# Recognition of a mixed polar and nonpolar surface by a nanobody loop

A binder that covers nonpolar side chains must also accommodate the charges around them. The target here, a plasmid stabilization system protein from Eubacterium, posed this problem with strands bearing aliphatic and aromatic groups, flanked by helices carrying acids and bases. All structures and binding outcomes below were computed, not measured.

Target sequence: MKSYEVIVTDAARKDIERIWRYITTELFEPDAAKTFKKRLMSEILKLGQMPARHSIYRKEPWAARGIRFFKTGHFLTFFIILESEQQVYVLRTVYEKRNLEDIWN

Starting nanobody: QVQLVESGGGLVQAGGSLTLSCVASGRTSSTKTYGWFRQAPGKEREFVAAIRWSDGSTNYADSVKGRFTISRDDAKNTVYLQMNSLKPEETAVYYCAASNDDHPTRPSLVYEYWGQGTQVTVSS

In silico complex, binder last:
């Protein structure tokens, strides 16, 4: 069984922090924020095994670039797999209705 | 925030050499990785080389390994790409890129800052 090094990018870390702050300070739901973060970090760690089980994002050009995603609550986490390096890069975590063209060019 | 300006592109014969420069104006320590990418007409941008600013560790595309060298000059906030034994298929616009991540990694989507590019044309 291949094991992958999971690398959370600076952009993804900042996204997760923004979501945490949003849930705690705007929604006033610290227990929900804790639950969300625990679930998200668990799913990220699981990317070390069989990361290709998650679907490729269907919209071009991101599909051709091999961008994959999973959903945690109302947020999508986007990542790519570098097979030759056995690495996974977690790129962004964003609200599910967000337009990716606003995030990536 | 950091602004990247490439220079040194031009016309060169196959087998020749060329050095590209990238000046990183407004660089701070938060911008930790610099890379070179290239894009031929009608193709996706492809990774060429990357360097970690702090320790100078590098990553090269297999197609350029042994022929290209990425380096940086801390005093000048400048990243270089020395290209030797150039091939006609290496004709492309070469882009400098930078990332806040501390990994000299290949995927272009990790790089947050981009220059406008410099044209390299390798004639046969």
């Amino acid at each position: 069984m291949k094991s992958y090094e999971v690398i959370v990018t600076d952009a993804a870390r900042k996204d997760i922090e923004r979501i945490w702050r949003y849930i705690t300070t705007e929604l006033f739901e610290p227990d929900a924020a804790k639950t969300f973060k625990k679930r998200l970090m668990s799913e990220i760690l699981k990317l070390g095994q069989m990361p290709a089980r998650h679907s490729i994002y269907r919209k071009e050009p991101w599909a051709a670039r091999g961008i994959r995603f999973f959903k945690t609550g109302h947020f999508l986490t986007f990542f790519i797999i570098l097979e030759s390096e056995q690495q996974v890069y977690v790129l962004r975590t964003v609200y599910e209705k967000r337009n990716l063209e606003d995030i990536w060019n | 925030q950091v602004q990247l300006v490439e220079s040194g592109g031009g016309l060169v014969q196959a087998g020749g050499s060329l050095t590209l420069s990238c000046v990183a104006s407004g660089r701070t320590s938060s911008t930790k990785t610099y890379g070179w990418f290239r894009q031929a007409p009608g193709k996706e941008r492809e990774f060429v080389a990357a360097i970690r600013w702090s320790d100078g560790s590098t990553n090269y595309a297999d197609s350029v390994k042994g022929r290209f060298t990425i380096s940086r000059d801390d005093a000048k906030n400048t990243v270089y790409l020395q290209m030797n034994s150039l091939k006609p298929e290496e004709t492309a616009v070469y882009y400098c890129a930078a990332s806040n991540d501390d990994h000299p990694t290949r995927p272009s989507l990790v790089y947050e800052y981009w220059g406008q590019g410099t044209q390299v044309t390798v004639s046969s």

Numbering is sequential along each chain and follows no antibody scheme. In the starting model, the binder's framework residue E44 paired with target R65. The other contacts came from its third complementarity-determining loop, CDR3, where every change fell. Each trial modified the best design so far, called the parent.

## The loop and its charged surroundings

Trial 1 changed D to Y at position 101 and L to I at position 109. Binder D101 had rested against target T9 and D10, hydrogen-bonding to the D10 backbone, while L109 had touched target I67, L91 and W104. The predicted verdict was worse binding, and the parent stayed. The variant could not be placed reliably, so neither change could be singled out.

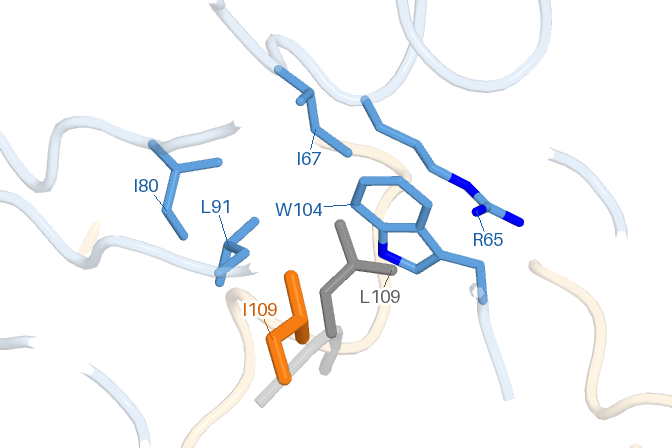
L to I at position 109 near target I67, L91 and W104, with the old side chain gray, the new one orange and target residues blue. The close-ups each come from a single predicted structure, whose polar contacts are dashed; the description keeps to bonds found in a majority of the models.

Trial 2 changed H to R at position 103, where histidine had lain against target I7 on a strand. The modelled interaction gained strength, and the variant became the parent. Arginine kept that contact and formed a salt bridge with target E5. Its reach and charge may have helped, although this did not establish that the bridge caused the gain.

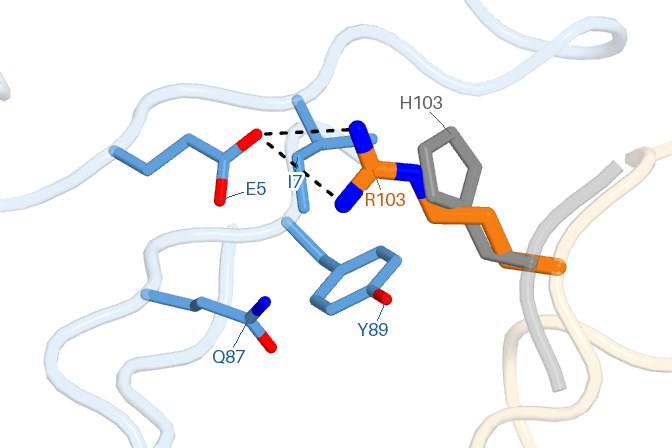
H to R at position 103, with target E5, I7 and Y89.

Trial 3 changed R to K at position 106 and P to V at position 107. Arginine had paired with target E85, and proline had touched target I80 and L82. The prediction was improved binding, and both changes were carried forward. Lysine preserved the salt bridge and also met L82, while valine contacted target L82 and Y89. Binder N100 lost contact with target D10. The pair perhaps fitted better around L82, but their contributions were not separated.

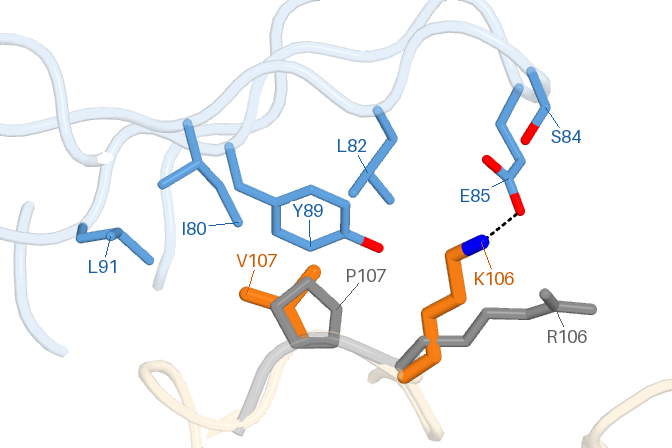
R to K at position 106 and P to V at position 107, with target I80, L82, E85 and Y89.

Trial 4 changed E to Q at position 112. The glutamate had grazed target A11 and, in the starting model, lain near the like charge of target D10. Predicted binding came out better, and glutamine was kept. It only brushed D10 and A11, but binder N100 regained D10 with a hydrogen bond, and binder V110 reached target T9. Removing a negative charge probably let the loop settle beside the acidic residue.

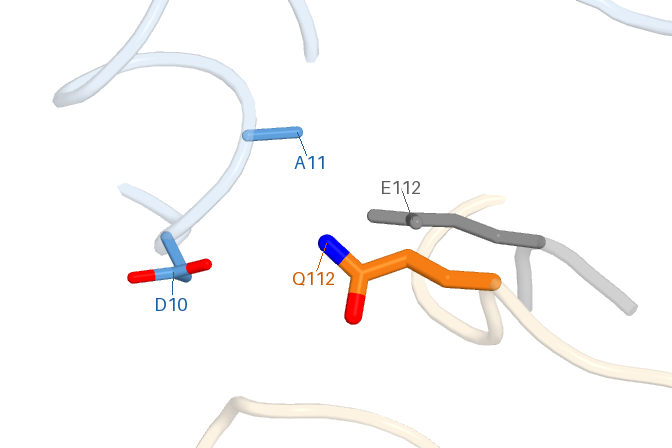
E to Q at position 112, with target D10 and A11.

## The strand surface

Trial 5 changed K to L at position 106 and L to N at position 109. Lysine had engaged target L82 and E85, and leucine had covered target I67, L91 and W104. The computed verdict was far worse binding, and both changes were dropped. L106 retained only L82 and N109 only L91, while the binder's N100 hydrogen bond and V110 contact with target T9 disappeared. Losing an ion pair and putting an amide against nonpolar groups were both plausible costs.

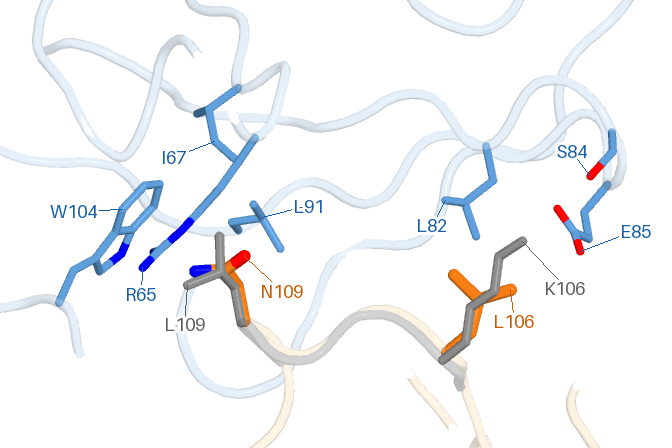
K to L at position 106 and L to N at position 109, with target I67, L82, E85, L91 and W104.

Trial 6 changed T to P at position 105, where threonine had leaned on target Y89. The modelled interaction lost much of its strength, so threonine remained. Proline still touched Y89, but binder R103 left target I7 and binder K106 left target L82. Proline restricts the backbone and lacks an amide hydrogen, so it may have displaced its neighbors by reshaping the loop.

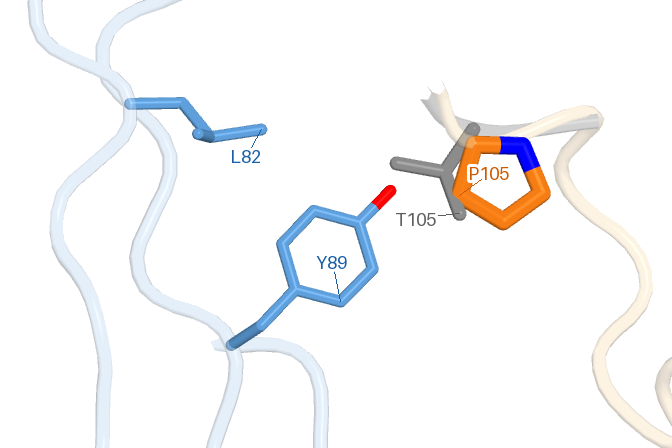
T to P at position 105, with target L82 and Y89.

Trial 7 changed R to Q at position 103 and V to L at position 110. Arginine had engaged target E5 and I7, and valine had touched target T9 and Y89. The prediction was greatly weakened binding, and the parent stood. No dependable arrangement of the complex emerged to explain the loss.

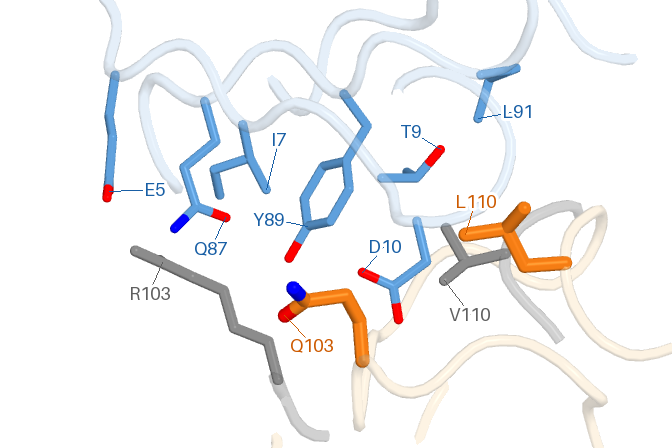
R to Q at position 103 and V to L at position 110, with target E5, I7, T9 and Y89.

Trial 8 changed R to V at position 103 alone, replacing the side chain that met target E5 and I7. Predicted binding came out about the same, and arginine was retained. Valine made neither contact and only skimmed target Y89, suggesting that the salt bridge was dispensable.

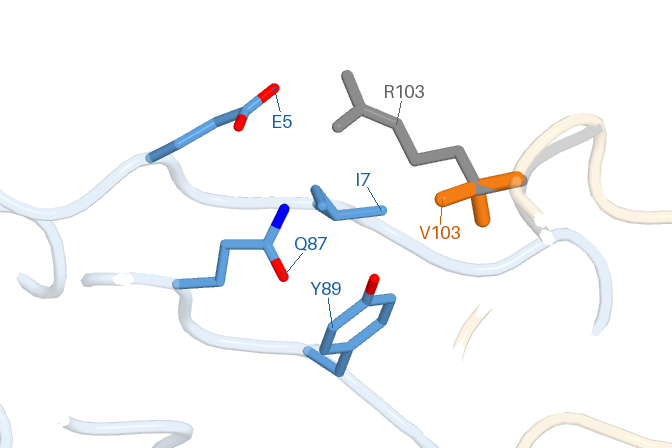
R to V at position 103, with target E5, I7 and Y89.

## The patch around target I67, L91 and W104

Trial 9 changed R to Y at position 103 and L to M at position 109. Arginine had met target E5 and I7, and leucine target I67, L91 and W104. The computed verdict was roughly steady binding, leaving the parent in place. Tyrosine lay against target I7 and Y89, methionine kept leucine's partners, and binder V110 lost target T9. A flexible nonpolar chain seemed an adequate substitute at 109, although opposing effects could have cancelled.

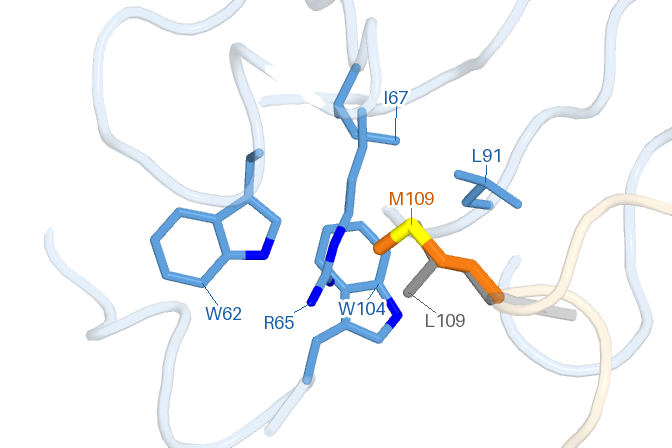
L to M at position 109, with target W62, R65, I67, L91 and W104.

Trial 10 changed N to T at position 100 and L to F at position 109. Asparagine had touched and hydrogen-bonded to target D10, while leucine had occupied the same nonpolar patch. The modelled interaction grew stronger, and both changes entered the parent. Threonine kept the hydrogen bond. Phenylalanine held target I67, L91 and W104, extended to W62 and R65, and hydrogen-bonded to W104 through its backbone. The binder's salt bridge to target E5 and its V110 contact with target T9 were lost. Broader coverage by the ring was a likely benefit, though it was not tested apart from threonine.

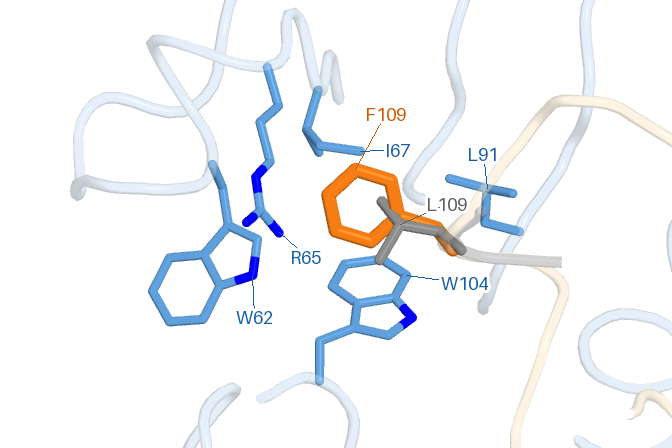
L to F at position 109, with target W62, R65, I67, L91 and W104.

## Around target I7 and Y89

Trial 11 changed R to L at position 103 and T to F at position 105. Arginine had touched target I7, and threonine had both contacted and hydrogen-bonded to target Y89. The prediction was much weaker binding, and neither change was kept. The complex was too uncertain to assign contacts. A bulky ring lacking threonine's hydroxyl may have fitted poorly, but leucine could also have contributed.

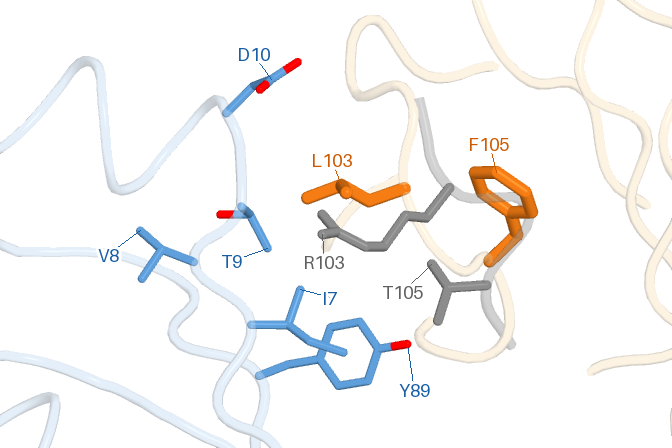
R to L at position 103 and T to F at position 105, with target I7, T9 and Y89.

Trial 12 changed R to D at position 103, where arginine had rested on target I7. Predicted binding came out far poorer, and the parent stayed. The variant had no reliable placement. Since neutral valine had been tolerated in an earlier parent, repulsion from target acids such as E5, or the cost of burying a carboxylate, seemed likelier than a need for positive charge.

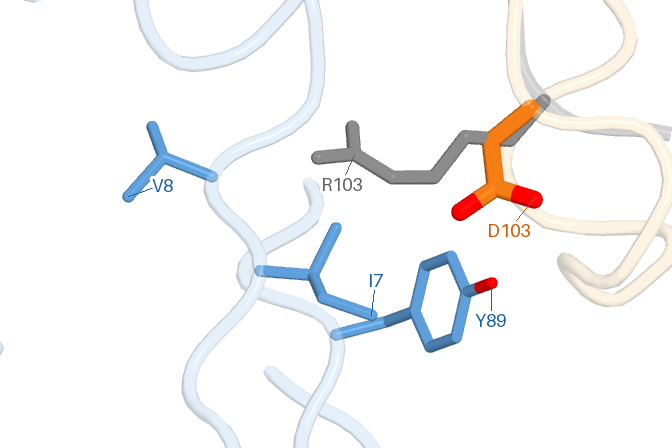
R to D at position 103, laid onto the parent's pose, with target I7, V8 and Y89.

Trial 13 changed K to L at position 106 and V to A at position 110. Lysine had engaged target L82 and E85, and valine target Y89. The computed verdict was far worse binding, and the pair was discarded. No trustworthy geometry was obtained. Removing the charge, shortening the nonpolar side chain or both could have been responsible.

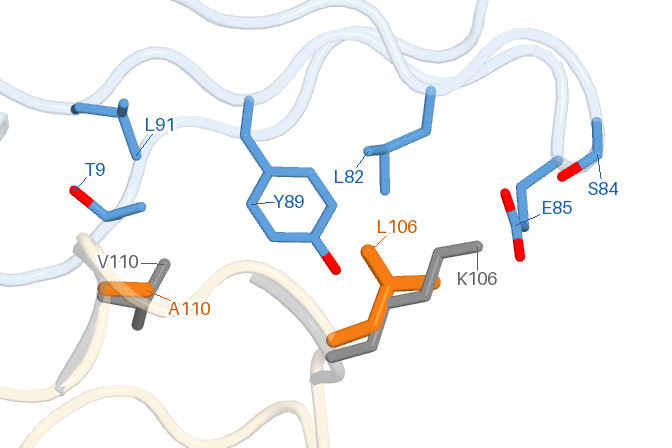
K to L at position 106 and V to A at position 110, with target L82, E85 and Y89.

Trial 14 changed V to L at position 110 alone, where valine had abutted target Y89. The modelled interaction weakened sharply, so valine remained. The new contacts could not be resolved, but the result suggested little room for a longer, differently branched chain. This change might also have sufficed to cause the loss in trial 7.

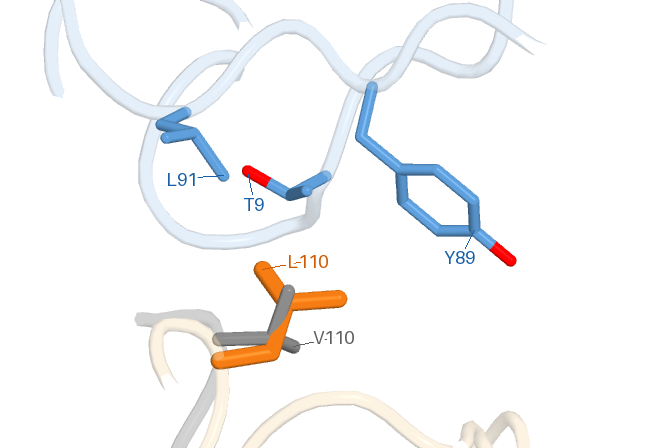
V to L at position 110, with target T9, Y89 and L91.

## Around target L82 and E85

Trial 15 changed T to V at position 100 and K to L at position 106. Threonine had hydrogen-bonded to target D10, and lysine had met target L82 and E85. The prediction was a large loss of binding, and the parent was retained. Placement was again uncertain. Both changes removed polar partners for target acids, so either could have been costly.

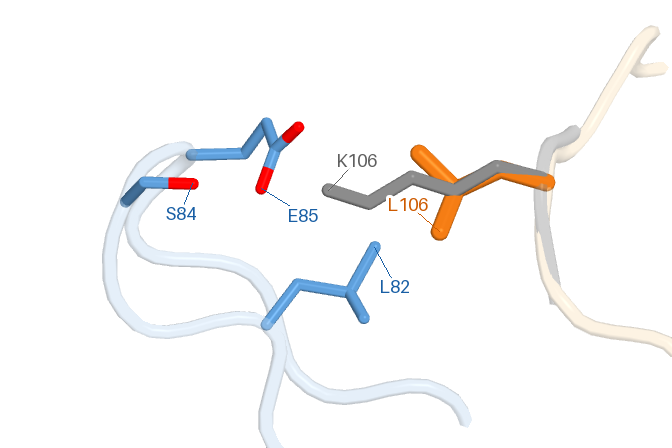
K to L at position 106, laid onto the parent's pose, with target L82, S84 and E85.

Trial 16 changed V to T at position 107 and F to L at position 109. Valine had touched target L82 and Y89, and phenylalanine had spanned target W62, R65, I67, L91 and W104. Predicted binding came out much poorer, and neither change was adopted. Threonine contacted target I80 and L82, while leucine met I67, I80 and L91, losing R65 and both tryptophans. Binder R103 regained its bridge to target E5, and binder T100 and K106 added contact with target D10 and E85, respectively. These gains apparently could not offset reduced aromatic contact or a more polar residue at 107.

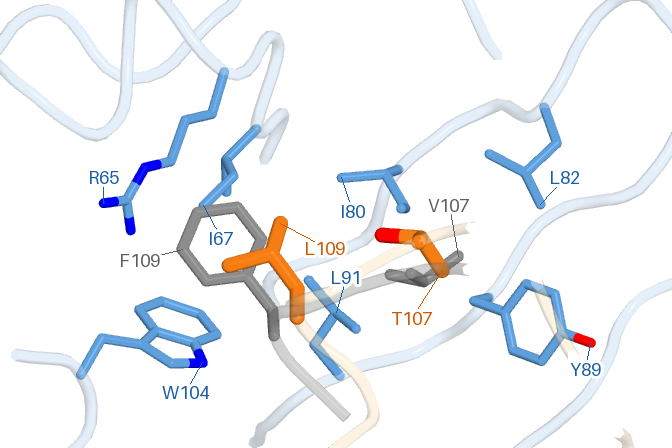
V to T at position 107 and F to L at position 109, with target I67, I80, L82, Y89, L91 and W104.

## The assembled interface

The best design came from trial 10 and carried T100, R103, K106, V107, F109 and Q112. Its interface was modelled with confidence, and its predicted binding was far better than that of the start.

Final sequence: QVQLVESGGGLVQAGGSLTLSCVASGRTSSTKTYGWFRQAPGKEREFVAAIRWSDGSTNYADSVKGRFTISRDDAKNTVYLQMNSLKPEETAVYYCAASTDDRPTKVSFVYQYWGQGTQVTVSS

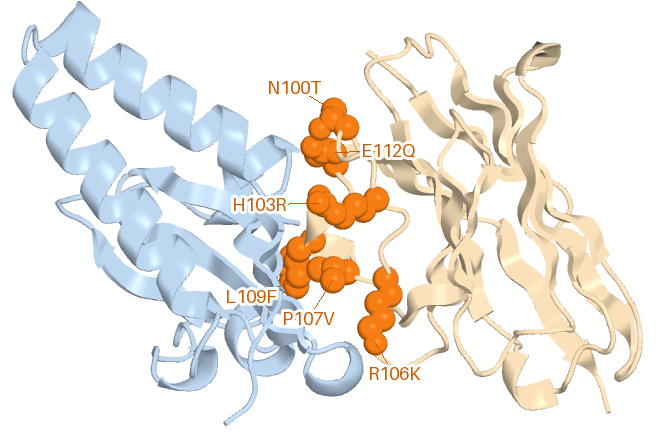
The whole final complex, with the target pale blue, the binder pale orange and side chains that differ from the start as orange spheres.

The predictions favored a closely fitted nonpolar center on the binder: an aromatic ring at 109 for the patch including target W62 and W104, and compact valines at 107 and 110 against target Y89. Around it they favored polar partners, with T105 bonding to target Y89, T100 and D101 to target D10, and K106 and E44 pairing with target E85 and R65. Neutral glutamine was preferred to glutamate at 112, while position 103 accepted valine as well as arginine.

The clearest changes to avoid, each tested alone, were aspartate at 103, proline at 105 and leucine at 110. Leucine at 106 and more polar residues at 107 or 109 were also disfavored, though only ever tested alongside another change.